# Reading a minibinder interface on a matrixin metalloprotease

The target is a matrixin family metalloprotease from Acidobacteriota, possibly one domain of a larger protein.

Target sequence: MGIVPLAAASDSTVGEPRRIAVLAVEPEDERIAMVGEAVSFWNEAVSSLGLGAPFVEPELAAPPEGSRPFENYAHQLSQLAGRLHSSGPGPEPPEELFAVEAEVVVLLSTQNLMPFAWPYREDGRYFVAIPAGDERENVVRNVIAHELGHVLGLKHLREPGVLMCQPCDTSTALSQGEPRFLPLTEVDRARLRNFLEGTQP

The site centres on target H146, E147, H150 and H156, the family's zinc-binding motif. Around it lie a strand (F116 to W118), a helix and loop (L77 to S87), and loops carrying N112 to P115 and R158 to T170. The binder has 80 residues, with three helices and a long loop between the second and third.

Starting binder: MKIDANASPDELYAQEKAMVREYLRRAEKRGNTNTPNYELAEEMLALLEKAENDDDDDDDYSFDDFTVQSLLYALQKEEQ

Modelled complex:
């Protein structure tokens, strides 16, 4: 990418909601609806701050090679979780990832992996991986929302009961039942304003 | 060992690490150390130690402990 006009990025996301592509092996994956719920949470929360909706409604993607290149990439990234630092280059993203027409690609993985949000391009393009294996729906909803928080520039907080927690306490706050999301803090709101006002139209 | 409700951040990290270490110990005792699940548990432990020391604050990416307890439980069920 040698083309960098003073104010330009390629398909700039400045001032526009981010598109989300969802990848699942099975079109009946129950987590697909939970991505929609997490996106609705963010669109409502950010709009209530007067900053507009940050995301477009998620769309299920069907790449020609299926999910396998993305599952392989998630595996590579997860194997380096404890050893990877910002000072070194990450694994090379698969070509298939660059062909997806969305700023955010959410893989509903079939693997047992730690969830993550990975910036695979410098312009705020993210690859998000959601592990298999958790039967507690509100845990899954909050994992997805937490990772999307990273896409919106949020970092961790040492409050175990808030959405952007690390460490997180899921033992009592995310029981089964009605959809519910852990709260945002004033620190989160300040970060959202800072991040999104930097991209205002 | 289970995560206690209302535990402090330090207590949560200690509990999560203890759970991961116990999984690793059992796998080692059974000779089950060349498996993807064992490798995942090793990476969980490394991630928890890194997160506890605030190393994540400097990175552009985030790996998260949100599901450590659930993942370990799922791994144990698969092996039985």
């Amino acid at each position: 990418m040698g083309i960098v006009p003073l104010a330009a990025a390629s398909d700039s996301t400045v001032g526009e909601p981010r598109r989300i592509a969802v990848l699942a092996v099975e079109p009946e994956d129950e987590r697909i609806a939970m991505v929609g719920e997490a996106v609705s949470f963010w669109n409502e929360a950010v709009s209530s701050l007067g900053l507009g909706a940050p995301f477009v409604e998620p769309e299920l993607a069907a790449p020609p090679e299926g999910s396998r290149p993305f599952e392989n990439y998630a595996h590579q990234l997860s194997q380096l979780a404890g050893r990877l630092h910002s000072s070194g280059p990450g694994p090379e993203p698969p070509e298939e990832l660059f062909a997806v027409e969305a700023e955010v690609v959410v893989l509903l993985s079939t693997q047992n992996l730690m969830p993550f949000a990975w910036p695979y391009r410098e312009d705020g393009r993210y690859f998000v991986a959601i592990p298999a294996g958790d039967e507690r729906e509100n845990v899954v909803r909050n994992v997805i929302a937490h990772e999307l928080g990273h896409v919106l520039g949020l970092k961790h907080l040492r409050e175990p009961g808030v959405l952007m927690c690390q460490p997180c306490d899921t033992s009592t706050a995310l029981s089964q039942g009605e959809p519910r999301f852990l709260p945002l803090t004033e620190v989160d709101r300040a970060r959202l304003r800072n991040f999104l006002e930097g991209t205002q139209p | 060992m289970k995560i206690d409700a209302n535990a402090s951040p330090d207590e949560l990290y200690a509990q999560e690490k203890a759970m991961v270490r116990e999984y690793l110990r059992r796998a080692e005792k059974r000779g089950n150390t060349n498996t993807p699940n064992y490798e995942l548990a090793e990476e969980m432990l490394a991630l928890l130690e890194k997160a506890e020391n605030d190393d994540d604050d400097d990175d552009d990416y985030s790996f998260d402990d949100f599901t450590v307890q659930s993942l370990l439980y799922a791994l144990q069920k698969e092996e039985q």

All structures and outcomes here are computed from models of the interface, and none is measured. Each mutant is made from, and compared with, the incumbent, the best design so far.

## L40K and D55Y

Q: What follows from lysine in helix 2 and tyrosine in the long loop?

A: Predicted binding is much weaker. Binder L40 packs against target N112 and L113, whereas lysine only grazes N112. Y55 gains packing and a hydrogen bond at target R158. Charge in place of a nonpolar contact may be costly, but the changes are not separated.

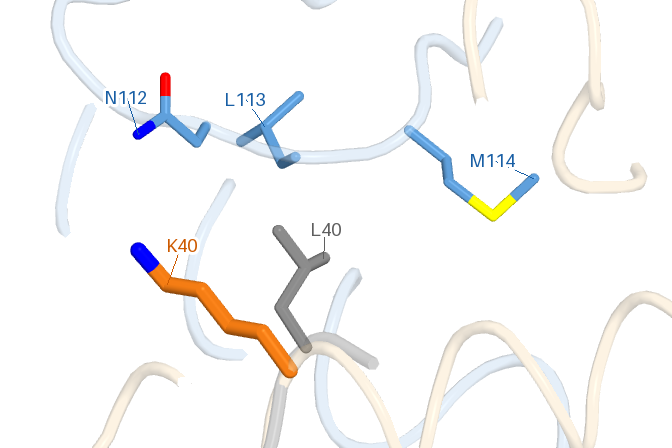
L40K beside target N112, L113 and M114, with the old side chain gray, the new orange and target residues blue. Dashes in these pictures mark polar contacts in a single prediction; the discussion ignores those that don't recur across predictions.

## A5Y

Q: How does a large ring near the binder's N-terminus fare?

A: The predicted effect is negative. Alanine hardly reaches the target, while tyrosine rests on target D169 and S171. Binder L12 loses D169, however, so the ring may displace a useful contact.

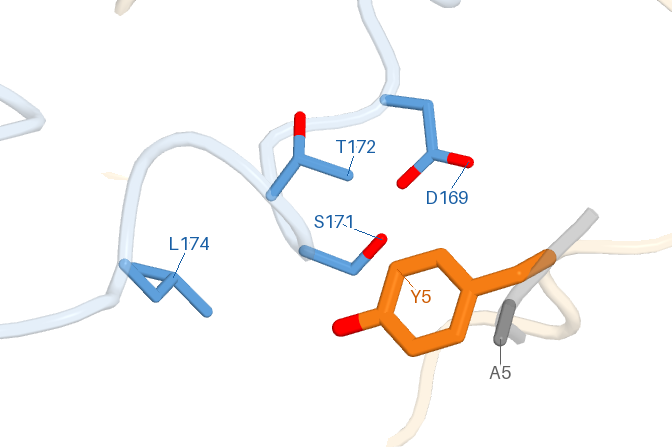
A5Y with target D169, S171 and T172.

## L12A

Q: What if this helix 1 leucine shrinks?

A: Predicted binding is sharply reduced. Leucine covers target P160, P167 and D169; alanine reaches only P167. Proline rings offer nonpolar surface, which probably needs a longer side chain to bury it.

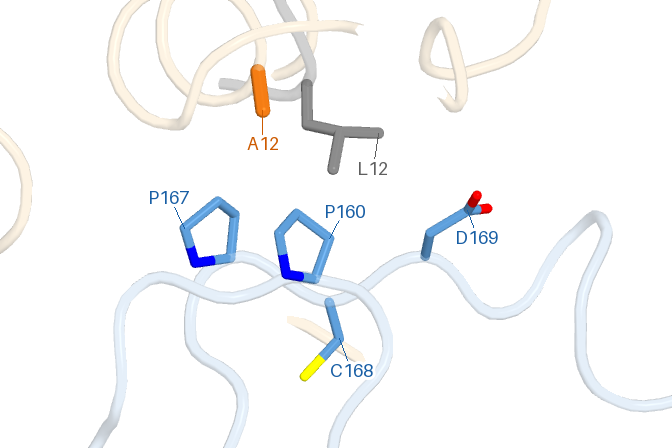
L12A with target P160, P167 and D169.

## A51H and S70N

Q: What do histidine in helix 2 and asparagine in helix 3 bring?

A: This mutant is inferior by the score. H51 adds a hydrogen bond to target Q166. Binder S70 bonds to target D134 and R136, but asparagine holds only the D134 backbone. Either change could be responsible.

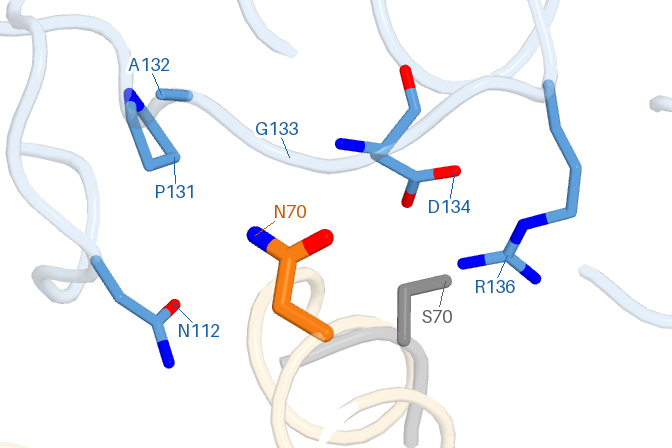
S70N with target D134 and R136.

## E52R and E78D

Q: Suppose one glutamate reverses charge and another shortens?

A: Predicted binding is weaker. The backbone of binder R52 gains a hydrogen bond to target R158, while D78, in helix 3, loses glutamate's bond to target N112. Aspartate may simply lack the reach.

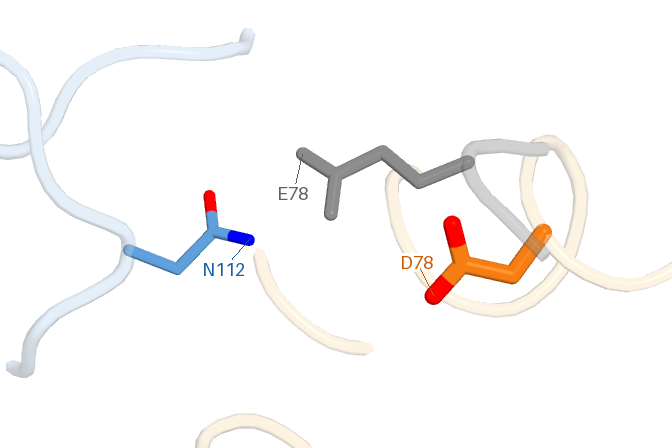
E78D with target N112.

## L40M and D58E

Q: What about methionine in helix 2, with a longer acid in the loop?

A: The pair reduces predicted binding. M40 keeps target L113 but trades N112 for S78, and neither acid at binder position 58 makes a lasting contact. That points tentatively to methionine fitting less well.

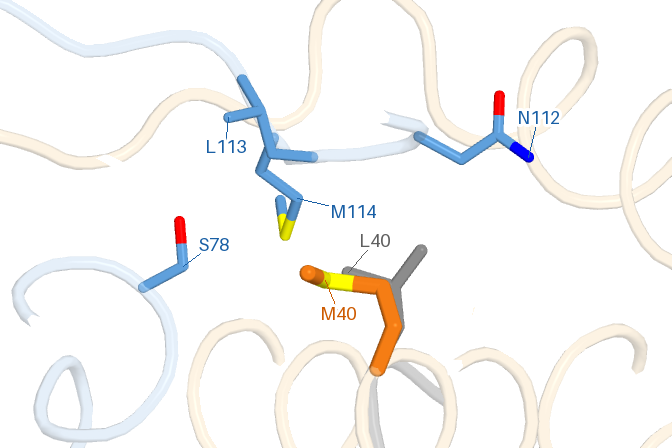
L40M with target S78, N112 and L113.

## A5Y and E43Q

Q: What happens when tyrosine 5 is paired with an amide in helix 2?

A: The predicted effect is strongly negative. Binder E43 packs on target Q79, bonds to the G82 backbone and forms a salt bridge with R83; neutral glutamine gives up all three. Y5 again meets target D169 and S171, now also bonding to T170. The drop exceeds that of A5Y alone, suggesting that the glutamate matters.

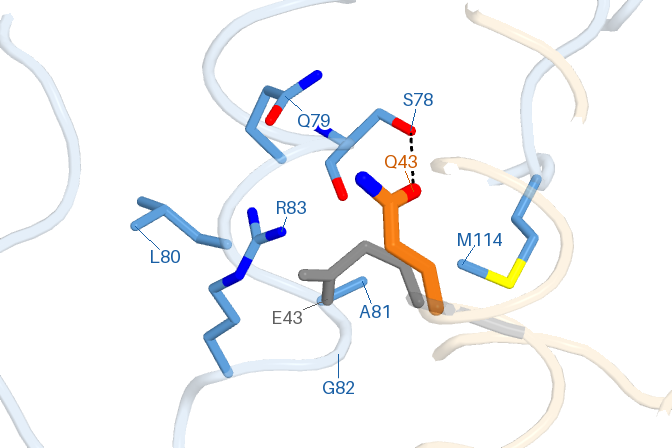
E43Q with target Q79, G82 and R83.

## E39V and E43Q

Q: And if helix 2 gives up two acids?

A: Predicted binding is reduced. V39 cannot make glutamate's hydrogen bond to target Q79. Q43 finds the target S78 backbone but loses G82 and R83, so missing polar partners plausibly explain the decline.

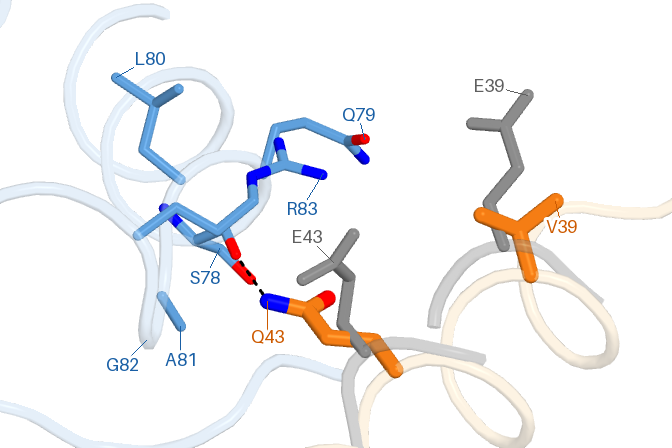
E43Q and E39V with target S78, Q79, G82 and R83.

## L40I and E78A

Q: How do isoleucine in helix 2 and alanine in helix 3 compare?

A: They are far inferior by the score. I40 keeps target N112 but loses L113, and A78 has no hydrogen bond to N112. Both changes thin the contact with one target loop, and their shares are unknown.

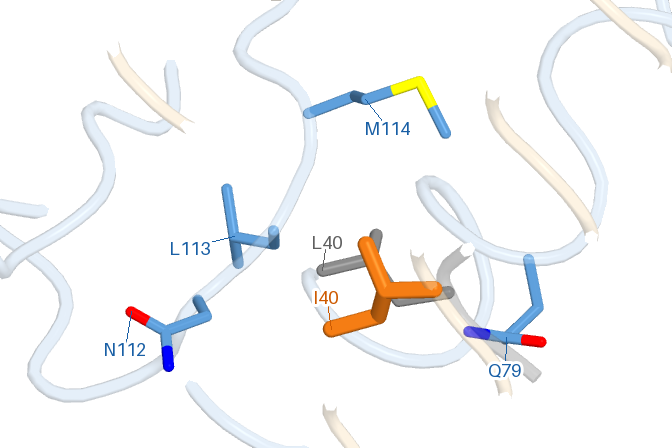
L40I with target N112 and L113.

## N6Y and S62Y

Q: What comes of two tyrosines in the binder's loops?

A: Predicted binding is essentially unchanged. Position 6 stays clear of the target. Y62 keeps the backbone pairing with target A117, exchanging serine's hydrogen bonds to H150 and H156 for packing on both and a bond to K155. Those serine bonds appear replaceable.

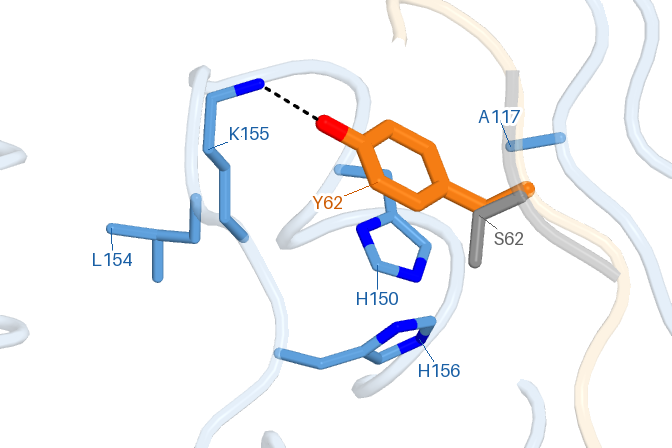
S62Y with target A117, H150, K155 and H156.

## F63M and L75T

Q: What if a loop ring becomes flexible and a helix 3 leucine turns polar?

A: Predicted binding is far weaker. Binder F63 sits among target L77, A81 and F116; methionine gains M114 but loses L77 and a backbone bond to Q166. T75 lets go of target N112. Poorer nonpolar filling at either position could explain this.

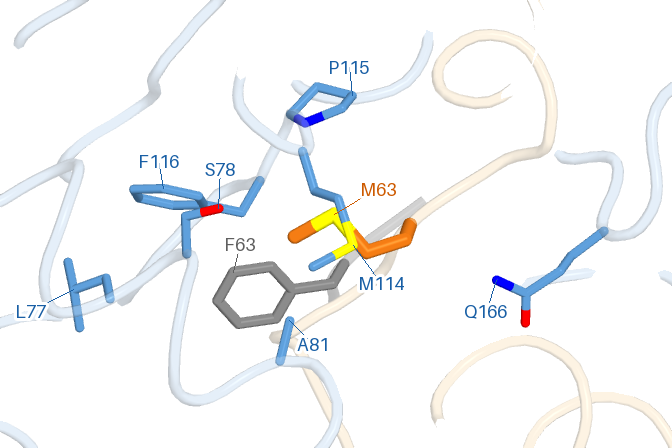
F63M with target L77, A81, M114 and F116.

## D65T

Q: What does threonine do in place of this loop aspartate?

A: Predicted binding is improved, and D65T is carried forward. Aspartate contacts target P167 and the C168 backbone. Threonine instead packs on target Q166 and bonds to it through its own backbone, as binder F63 loses that bond. Removing a charge from an acidic loop may help, as may binder T67's new contact with target V143.

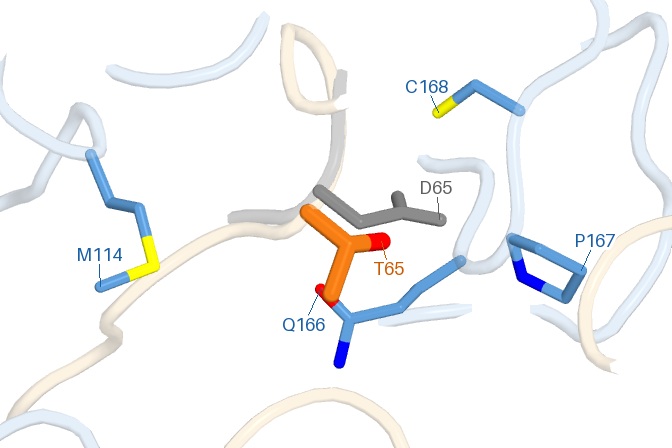
D65T with target Q166, P167 and C168.

## Y13F

Q: What happens without this helix 1 hydroxyl?

A: The score is about level, so tyrosine stays. Phenylalanine loses the hydrogen bond to the target Q166 backbone but packs on Q166 and P167. The ring seems to do most of the work.

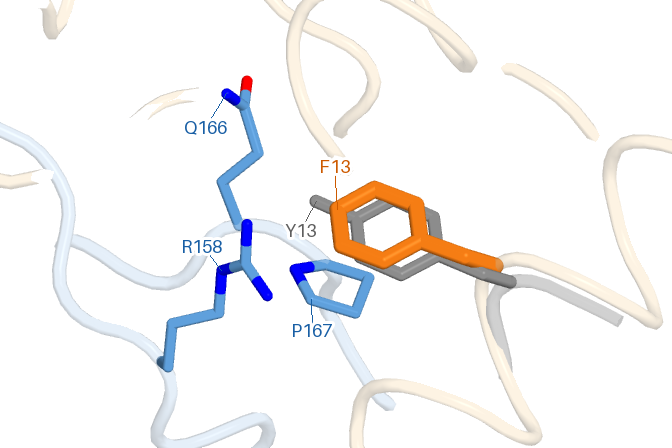
Y13F with target Q166 and P167.

## L12M and D58E

Q: How does methionine in helix 1 fare alongside the longer loop acid?

A: The predicted effect is neutral, and the incumbent remains. M12 covers target P160, P167 and D169 and adds C168, while E58 makes no stable contact. Unlike alanine, methionine apparently has enough length.

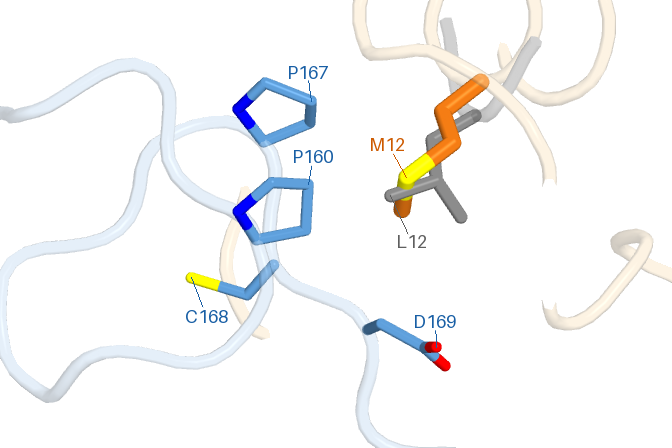
L12M with target P160, P167, C168 and D169.

## E52Q and Y61D

Q: What if an acid is neutralized and a loop tyrosine becomes an acid?

A: Predicted binding hardly moves, and neither change is kept. Binder position 52 skims target R158 either way. D61 gives up tyrosine's packing on target L84 and W118, perhaps offset by new hydrogen bonds from binder K50 and D60.

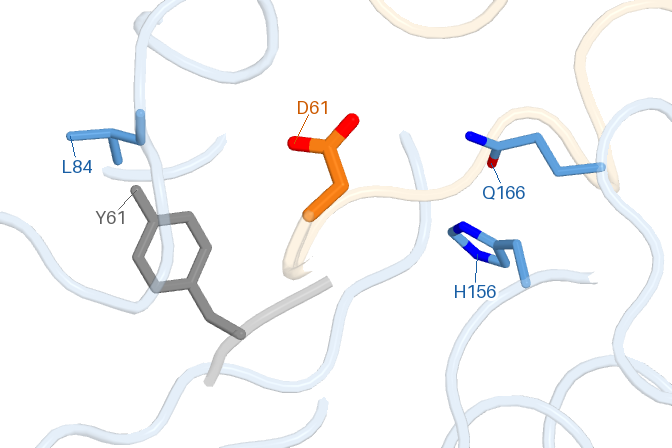
Y61D with target L84, H156 and Q166, the old binder overlaid on the new pose.

## E16N and S62P

Q: What follows from asparagine in helix 1 and proline in the long loop?

A: This mutant is superior by the score and becomes the incumbent. P62 drops serine's bonds to the target histidines, keeps the backbone pairing with A117, and packs on L84, H85 and W118, taking over L84 and W118 from binder Y61. N16 loses a faint contact with target C168. Proline may stiffen the loop while burying nonpolar surface, though its effect is not isolated.

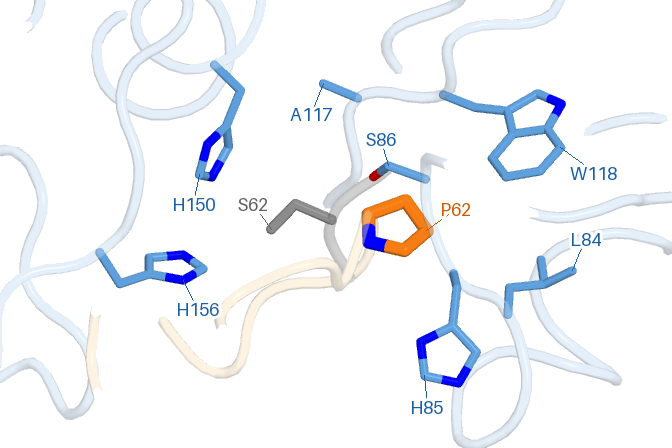
S62P with target L84, H85, A117 and W118.

## E43I and F66W

Q: What about isoleucine in helix 2 and a larger ring in the loop?

A: Predicted binding is weaker. I43 retains target Q79 but loses L80, the G82 bond and the R83 salt bridge. W66 fills much the same pocket as phenylalanine, trading target V139 and L174 for L182. The lost salt bridge fits the E43Q mutants, but tryptophan may contribute too.

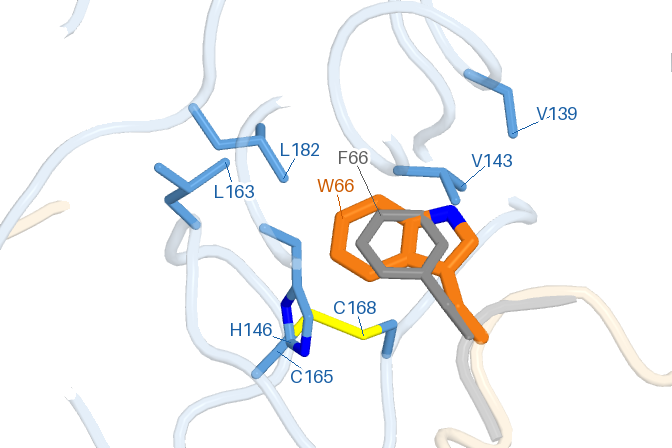
F66W with target V139, V143, H146 and L182.

## L40W

Q: How does tryptophan alone do at this helix 2 position?

A: The predicted effect is negative. In the incumbent, L40 only brushes the target. Tryptophan packs on target S78, N112 and L113, but binder L75 loses N112. Leucine's shape may suit this space better, though the contacts do not settle why.

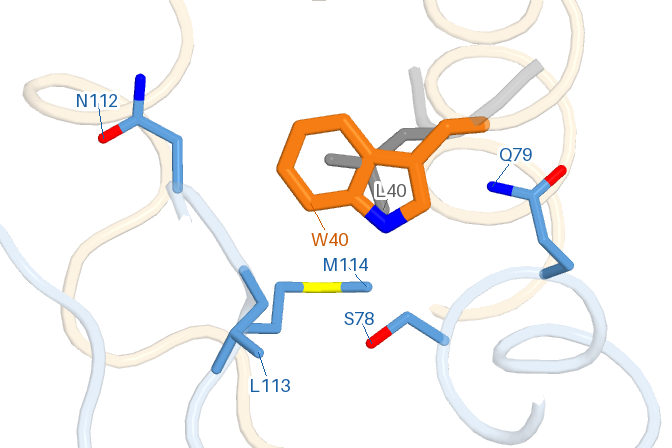
L40W with target S78, N112 and L113.

## What the target wants

The best design carries E16N, S62P and D65T. It is far superior to the start by the score, and its interface is predicted with confidence.

Final binder: MKIDANASPDELYAQNKAMVREYLRRAEKRGNTNTPNYELAEEMLALLEKAENDDDDDDDYPFDTFTVQSLLYALQKEEQ

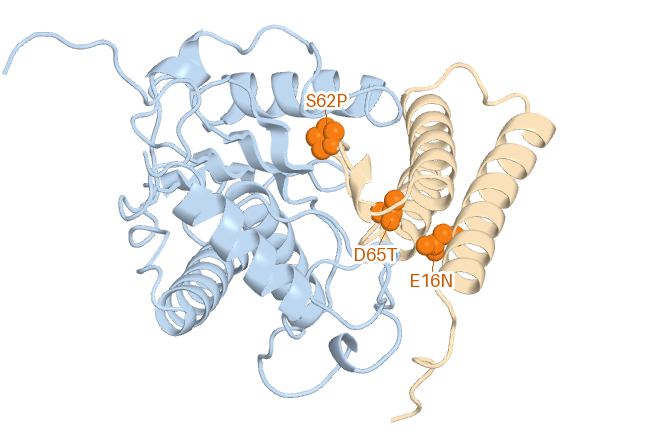
The whole final complex, target pale blue and binder pale orange, with changed side chains as orange spheres.

The predictions favor a binder loop laid through the site, its backbone paired with target P115 and A117. They favor proline at binder position 62, against target L84 and W118, and neutral threonine at 65, beside target Q166. Phenylalanines at 63 and 66 fill the flanking pockets, although each was replaced only alongside another change. Binder D64 bonds to the three motif histidines, near the like charge of target E147, and remains untested.

On the helices, the models prefer leucine or methionine at 12 and accept either tyrosine or phenylalanine at 13, over the target's proline-bearing loop. They also favor leucine at 40, glutamate at 43 for target R83, and, more tentatively, L75 and E78 for target N112. The predictions argue against shrinking position 12, removing the charge at 43, or adding large rings at 5 and 40, where extra contact comes with weaker predicted binding.